Designing a minibinder against a salmonid sortilin domain

A lysine in a loop stands out at this site, a positive charge beside a run of largely hydrophobic strand residues. It belongs to the target, a Sortilin N-terminal domain-containing protein from Salmoninae, shown here as what may be a single domain. Every structure and every effect on binding described below is predicted by computation, and none is measured.

Target sequence: SLAKCSFVSHQVILVLSTISAPLDSFFEGGSSRLYRSADYGKSFHDISHLINNTFIRKEFGLLAGPGNSQQVILTGDTPGLDNPGGVIFTSTDAGVSFKSVQLPFHLAQPITFHFLNPEYLVVISIDGGLWLSLDFGAVWTKVHEG

Starting binder, 82 residues: MEEKNLEEGADRIKEVIVRAYREELPYIRVEFVFKLKDDDGKNGELHVIILDLLSPGDSEEDLKRAFEGYKRVLRFIVRLPR

Modelled complex:
């Protein structure tokens, strides 16, 4: 039967590991690692360089789009307030490659996918603004003030 | 983190919290939280998110394969030195 062959399911596994802030006093620069398997977990490769070795807070984590989506988003937003906002890393090939996008805001919550159109993303900024992207995070527009 | 086998790494682990999500989405999400203590007695947390893409199936064999993969990567992550 086809169950033995498993043509597409479980082939790609992504793993994000993050050490939280209390250990950062002994481990400068934060500690997040991103791993990928394309062989049902038989082997894993460290692909943290594809997200510029960015610290990914546990609250934002690793997100996947709805449906049979190859869409993945990681969000790096560390409190510090001297920068313009968070950075997101988006993939449309299940983590083979990522695009980096600098956000003009800091996030209050993880990005939400629109359930019907995965190109549409919604997020609330820390100042209460509502932001929308219609192109999978490439361009963001504030559509409501907090 | 010192170079140790998995059992020695377990001494630094004070608590493990496991969250597994089975939703209408076409993937499996499992989260692990390891409560840690460093050599100076300070508390820490290692959060691991496993995202298994492209699996809407309920096959027990698929889950067993995925679980073995999860165990393998977790053992690797827990052993990493600091």
């Amino acid at each position: 039967s086809l169950a033995k062959c498993s043509f597409v399911s479980h082939q790609v596994i992504l793993v994000l590991s993050t050490i939280s802030a209390p250990l950062d006093s002994f481990f400068e620069g934060g500690s997040s690692r991103l791993y990928r398997s394309a062989d049902y977990g038989k082997s894993f490769h460290d692909i943290s360089h594809l997200i510029n070795n960015t610290f990914i807070r546990k609250e934002f984590g690793l997100l996947a789009g709805p449906g049979n989506s190859q869409q993945v988003i990681l969000t790096g937003d560390t409190p510090g307030l001297d920068n313009p906002g968070g950075v997101i890393f988006t993939s449309t090939d299940a983590g083979v490659s990522f695009k980096s996008v600098q956000l003009p805001f800091h996030l209050a919550q993880p990005i939400t996918f629109h359930f019907l159109n995965p190109e549409y993303l919604v997020v609330i900024s820390i100042d209460g603004g509502l932001w929308l992207s219609l192109d999978f995070g490439a361009v963001w527009t504030k559509v409501h003030e907090g | 983190m010192e170079e140790k086998n998995l059992e020695e790494g377990a001494d630094r682990i004070k608590e493990v919290i496991v969250r597994a999500y089975r939703e209408e989405l076409p993937y499996i999400r499992v989260e692990f939280v390891f409560k840690l203590k460093d050599d100076d007695g300070k508390n820490g947390e290692l959060h691991v998110i496993i995202l298994d893409l492209l699996s809407p199936g309920d096959s027990e064999e698929d889950l067993k394969r995925a679980f073995e993969g999860y165990k393998r990567v977790l053992r690797f992550i827990v052993r990493l030195p600091r």

In the starting model, the binder's second strand pairs through backbone hydrogen bonds with the target stretch from V12 to S20, and binder E45 forms a salt bridge with that lysine, K58. The binder's second helix lies against target I13, V15, Y35 and F44. Each round mutates the parent, the best design so far, and is compared with it.

Problem: What does L54F do in the loop after the binder's second strand?

Solution: It ranks worse. Leucine only grazes target H10 and S69, whereas phenylalanine packs against H10. Binder R82 meanwhile loses target F27. An added contact is no guarantee of a better design, and the parent stays.

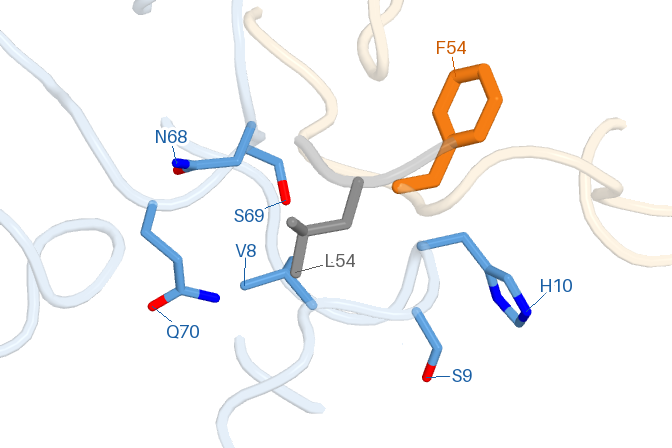
L54F near target H10 and S69, with the old side chain gray, the new one orange and target residues blue. Throughout, dashed lines are the polar contacts of just the one model drawn; the text goes by what most predictions agree on, which may be fewer bonds.

Problem: How do L46I, in the second strand, and R65L, in the second helix, fare together?

Solution: The ranking is about unchanged. Two glancing contacts become closer ones, I46 with target I19 and L65 with target Y40. However, the pose shifts, and binder E45 loses both its backbone bond to target S20 and its salt bridge to K58. Gains and losses may cancel. Neither mutation is kept.

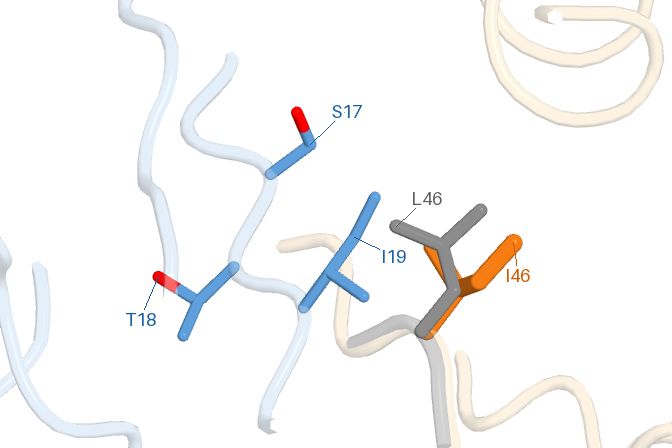
L46I beside target S17, T18 and I19.

Problem: What follows from I77M in the second helix?

Solution: The calculation disfavors it. Methionine packs on target S17 and Y35 just as isoleucine does, and contacts elsewhere are both gained and lost, so they offer no clear explanation. The more flexible side chain may cost more to hold in place.

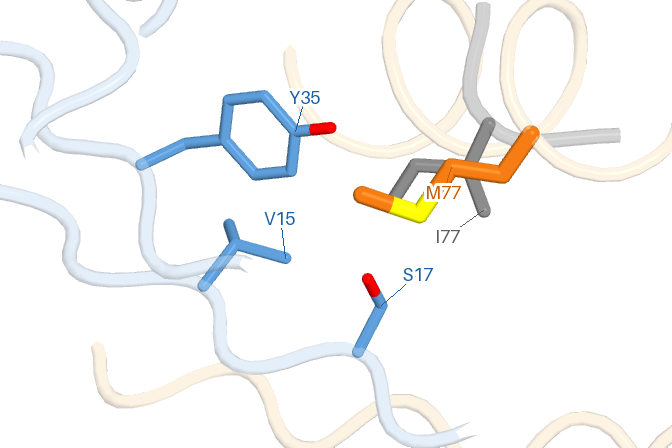
I77M with target V15, S17 and Y35.

Problem: What happens with S55P, in the loop following the second strand?

Solution: This design ranks better and becomes the parent. Serine rests on target H10, while proline has no steady partner in this model. The pose shifts: binder K42 reaches target D24, binder L46 settles on target S17, and binder D52 hydrogen-bonds to target Y40, though some packing on target I13 and V15 goes. Proline restricts the backbone, so the benefit plausibly comes from the shape of the loop.

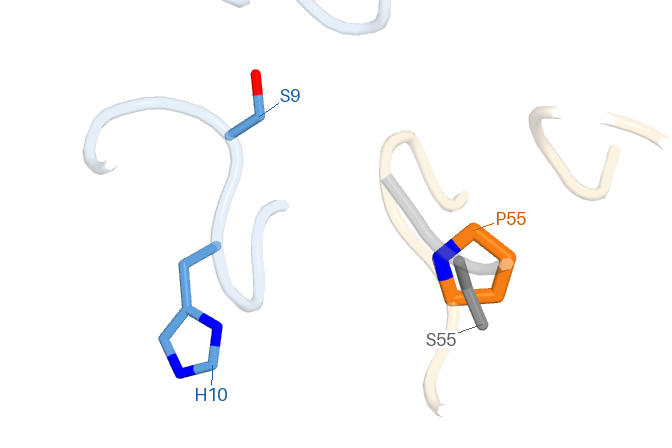
S55P near target S9 and H10.

Problem: How does the second strand take H47D together with D52M?

Solution: The pair is favored by the calculation, and both mutations join S55P in the parent. D47 keeps histidine's backbone bond to target T18 and its packing on K58, and adds a salt bridge to that lysine. M52 gives up aspartate's hydrogen bond to target Y40 and packs on target I13. Binder P26 also gains target G67 and S69, and binder L51 gains target V72. An acid beside a lysine and a nonpolar chain beside an isoleucine both make chemical sense, but their contributions cannot be separated.

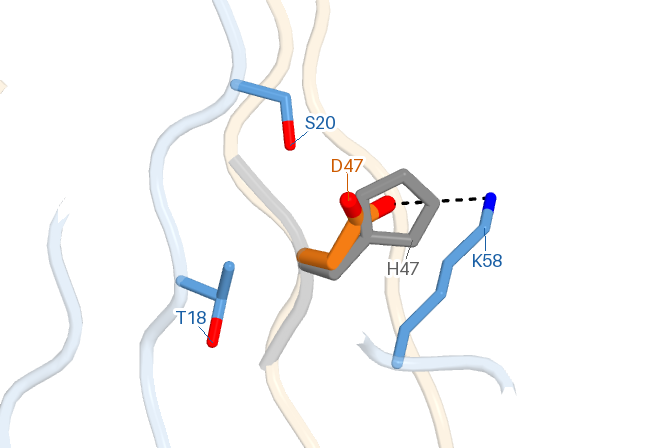
H47D with target T18, S20 and K58.

Problem: What is the effect of P81L, near the binder's C-terminus?

Solution: It ranks far worse. Proline only brushes target I19 and Y35, and leucine finds no lasting contact. Farther off, binder L51 loses target V72, and binder P55 loses the contacts it has in this parent with target H10 and Q11. Local contacts explain little, though the proline may help shape the binder's tail.

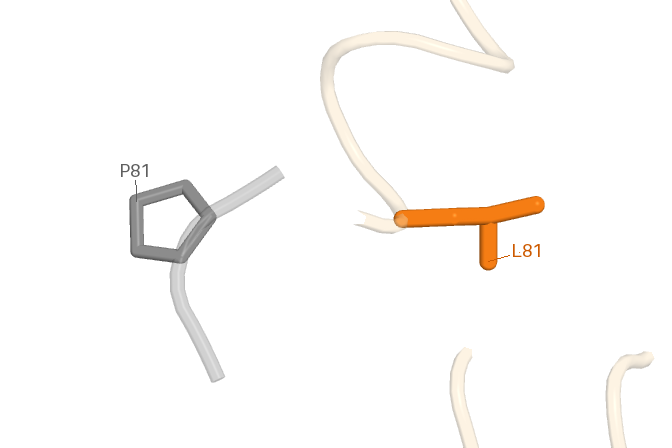
P81L, with the old binder laid onto the new pose and no target residue close enough to draw.

Problem: How does F76K in the second helix compare with the parent?

Solution: The calculation strongly disfavors it. Phenylalanine packs against target Y35 and F44, while lysine leaves both and merely skims target K42. The likely cause is the loss of a ring that suits this aromatic patch, and new contacts with target V15 elsewhere do not make up for it.

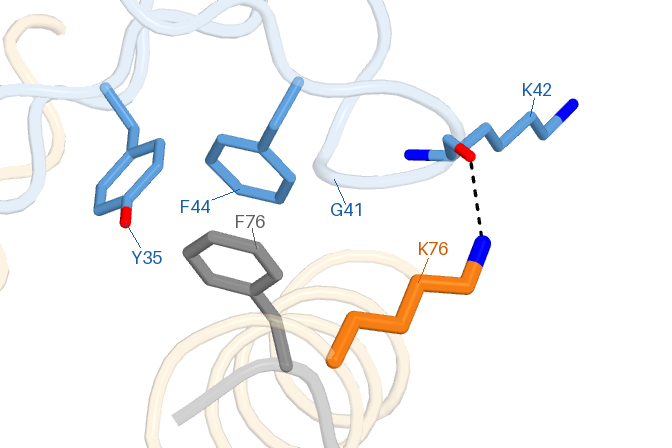
F76K with target Y35, G41, K42 and F44.

Problem: What comes of changing two binder loop prolines, with P26G and P56R?

Solution: The result ranks far worse. P26 nestles against target F7 and the loop from P66 to S69, but glycine hardly reaches G67 and N68. P56 lies on target F7, whereas arginine only grazes N68. Both mutations remove packing and probably loosen a loop, and this round cannot divide the blame.

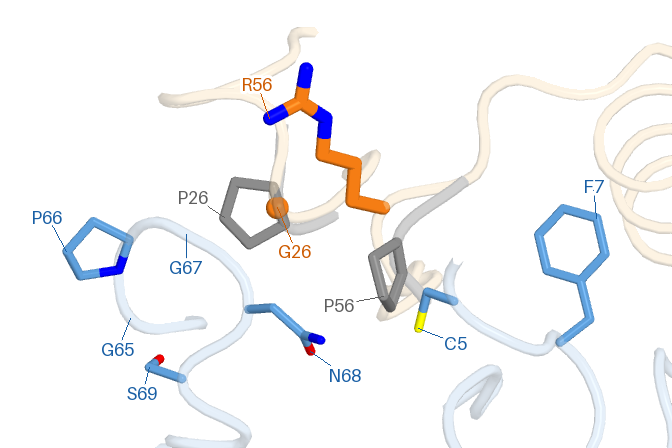
P26G and P56R with target F7 and the loop from G65 to S69.

Problem: What does L54F do in the present parent?

Solution: It is again disfavored. Here L54 makes a backbone hydrogen bond to target S69, which disappears with phenylalanine, leaving faint contact with target Q11 and S69. Since both backgrounds give a worse ranking, the bulky ring may simply fit this loop less well.

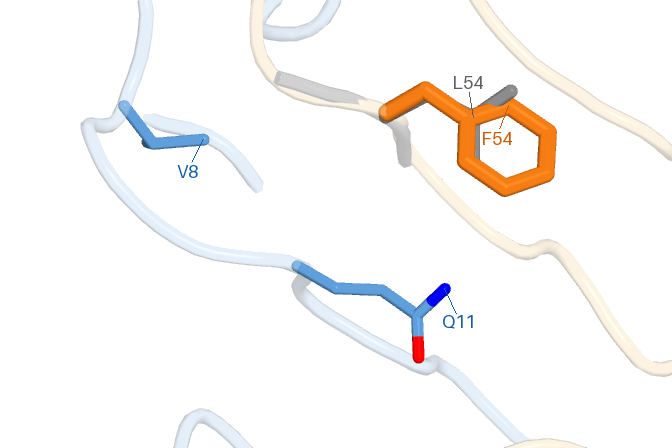
L54F near target V8 and Q11.

Problem: What happens when the second strand carries L46S?

Solution: The ranking is far worse. Leucine packs on target S17, while serine scarcely contacts target I19. The pose shifts, and binder P26 comes away from target P66, G67 and S69. A sizeable nonpolar side chain here probably helps seat the whole binder, which would fit the tolerance of isoleucine in the earlier pair.

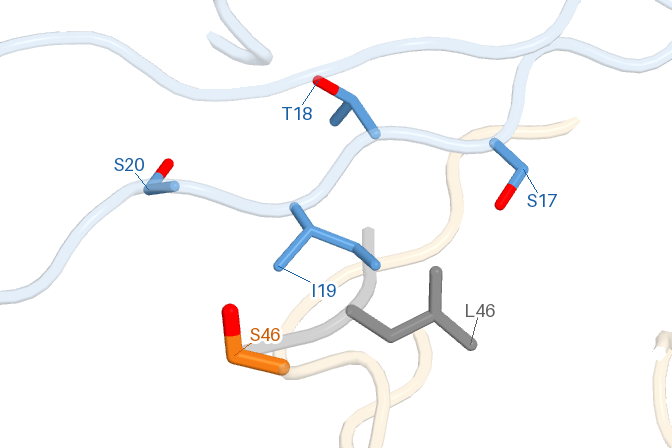
L46S beside the target strand from S17 to S20.

Problem: How does L46S behave alongside F76K?

Solution: This combination is heavily disfavored. The parent's L46 on target S17 and F76 on target Y35 and F44 are both replaced, and the model cannot place the binder reliably, so no new contacts can be described. Each mutation also ranks far worse alone.

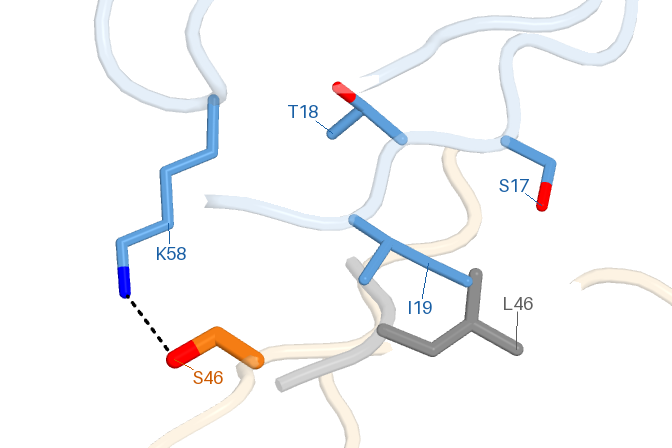
L46S with target S17, T18, I19 and K58.

Problem: What about R29K, in the first strand, with L46S?

Solution: They rank far worse than the parent. Arginine hydrogen-bonds to the backbone of target L62, whereas lysine bonds to that of A64. S46 leaves target S17 and only skims T18 and I19. In the shifted pose, binder Y27 trades target A64 for G65 and G67. L46S alone produces a large drop, so the effect of R29K remains unknown.

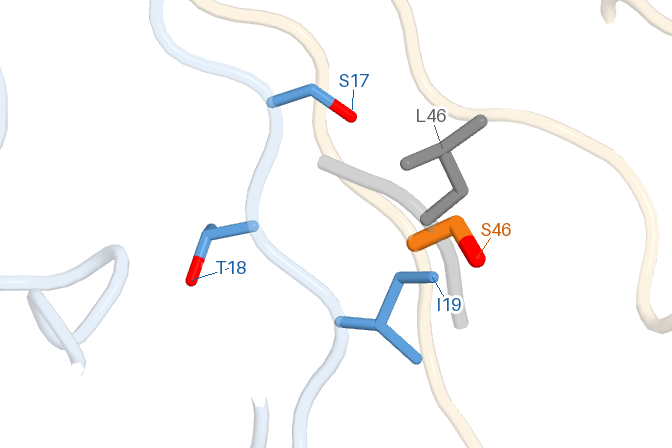
L46S next to target S17, T18 and I19.

Problem: How does the second strand respond to L46S with L51W?

Solution: The calculation disfavors this by a wide margin. S46 again loses target S17. W51 retains leucine's backbone bond to target L14 and its packing on L14, L62 and A64, but exchanges V72 for S69. The pose moves, bringing binder K35 close to the like charge of target K58. Tryptophan may be too large, but with L46S present it cannot be judged separately.

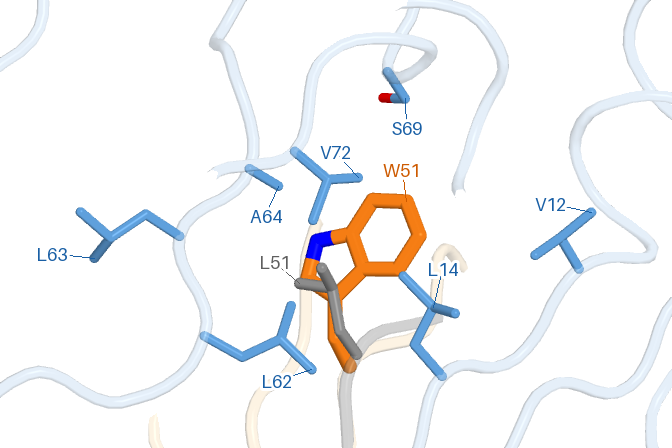
L51W among target L14, L62, A64, S69 and V72.

Problem: What results from L25K, in a binder loop, and F76E, in the second helix?

Solution: The design ranks far worse. Position 25 is marginal either way, brushing target F7 as leucine and P66 as lysine. Glutamate at 76 abandons target Y35 and F44 and finds no steady partner. The resemblance to F76K suggests that this aromatic patch suits neither charge, although L25K may contribute.

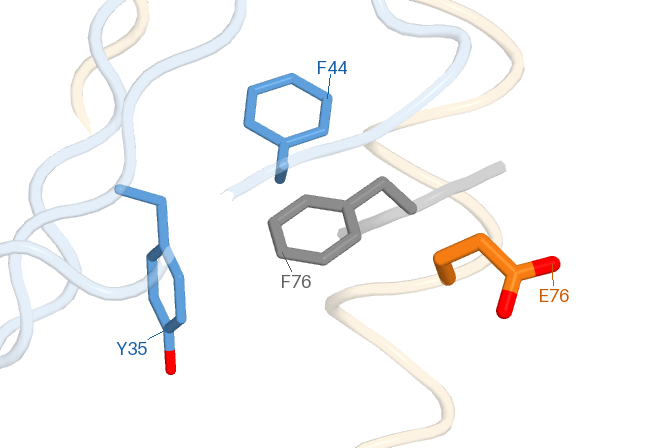
F76E with target Y35 and F44.

Problem: What does P26G do by itself?

Solution: It is strongly disfavored. Proline's broad contact with target F7 and P66 to S69 shrinks to a light touch on G67. Binder L25 gains a backbone bond to target G67, but binder L51 loses packing on target L14 and V72. This mutation suffices for a large drop without P56R, probably because proline supplies both surface and rigidity.

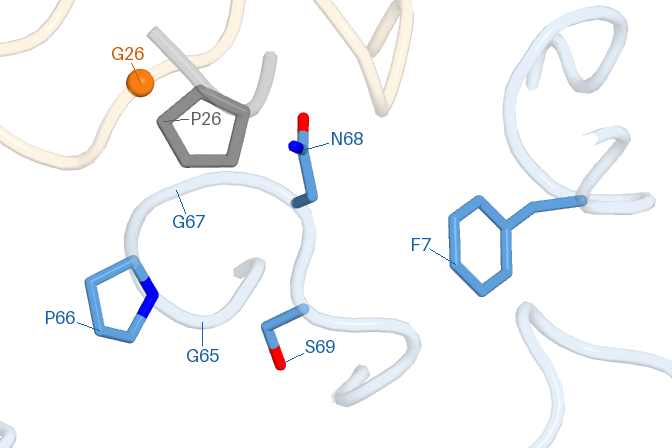
P26G with target F7 and the loop from G65 to S69.

Problem: What is the effect of L51A in the second strand?

Solution: The mutant ranks far worse. Alanine keeps the backbone bond to target L14, but of leucine's packing on target L14, L62, A64 and V72, only L62 remains. Strand pairing alone appears insufficient, and the side chain seems to need to fit this hydrophobic pocket.

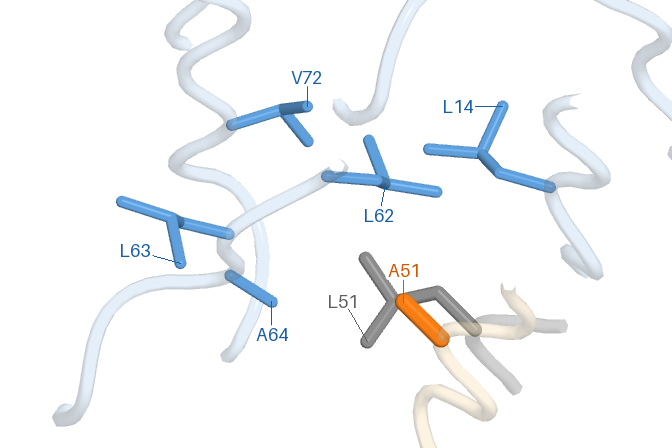
L51A among target L14, L62, A64 and V72.

The best design overall carries H47D, D52M and S55P. It ranks far better than the start, and its interface is predicted with confidence.

Final binder: MEEKNLEEGADRIKEVIVRAYREELPYIRVEFVFKLKDDDGKNGELDVIILMLLPPGDSEEDLKRAFEGYKRVLRFIVRLPR

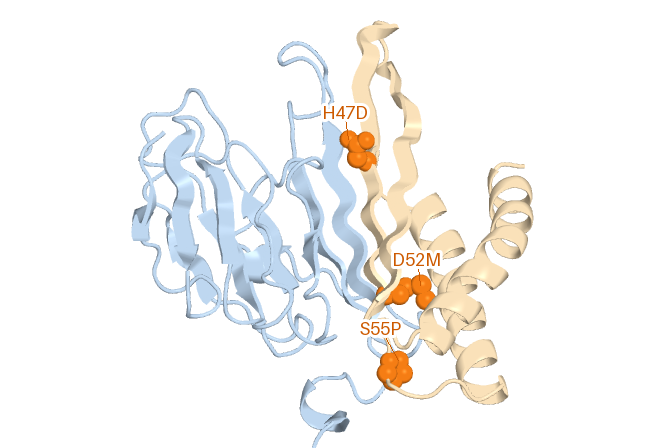
The final complex, with the target pale blue, the binder pale orange and side chains that differ from the start as orange spheres.

The predictions favor a binder that pairs its strand with target V12 to S20 through positions 45, 47, 49, 51 and 53, and supports that pairing with well-fitted side chains. These are leucine at 51 for target L14, L62, A64 and V72, a sizeable nonpolar residue at 46 beside target S17, phenylalanine at 76 for target Y35 and F44, and proline at 26 against target P66 to S69. They also favor proline at 55 and, as a pair, aspartate at 47 facing target K58 with methionine at 52 on target I13.

The calculation advises against small side chains at binder positions 26, 46 and 51, charge at 76, phenylalanine at 54, methionine at 77 and leucine in place of P81.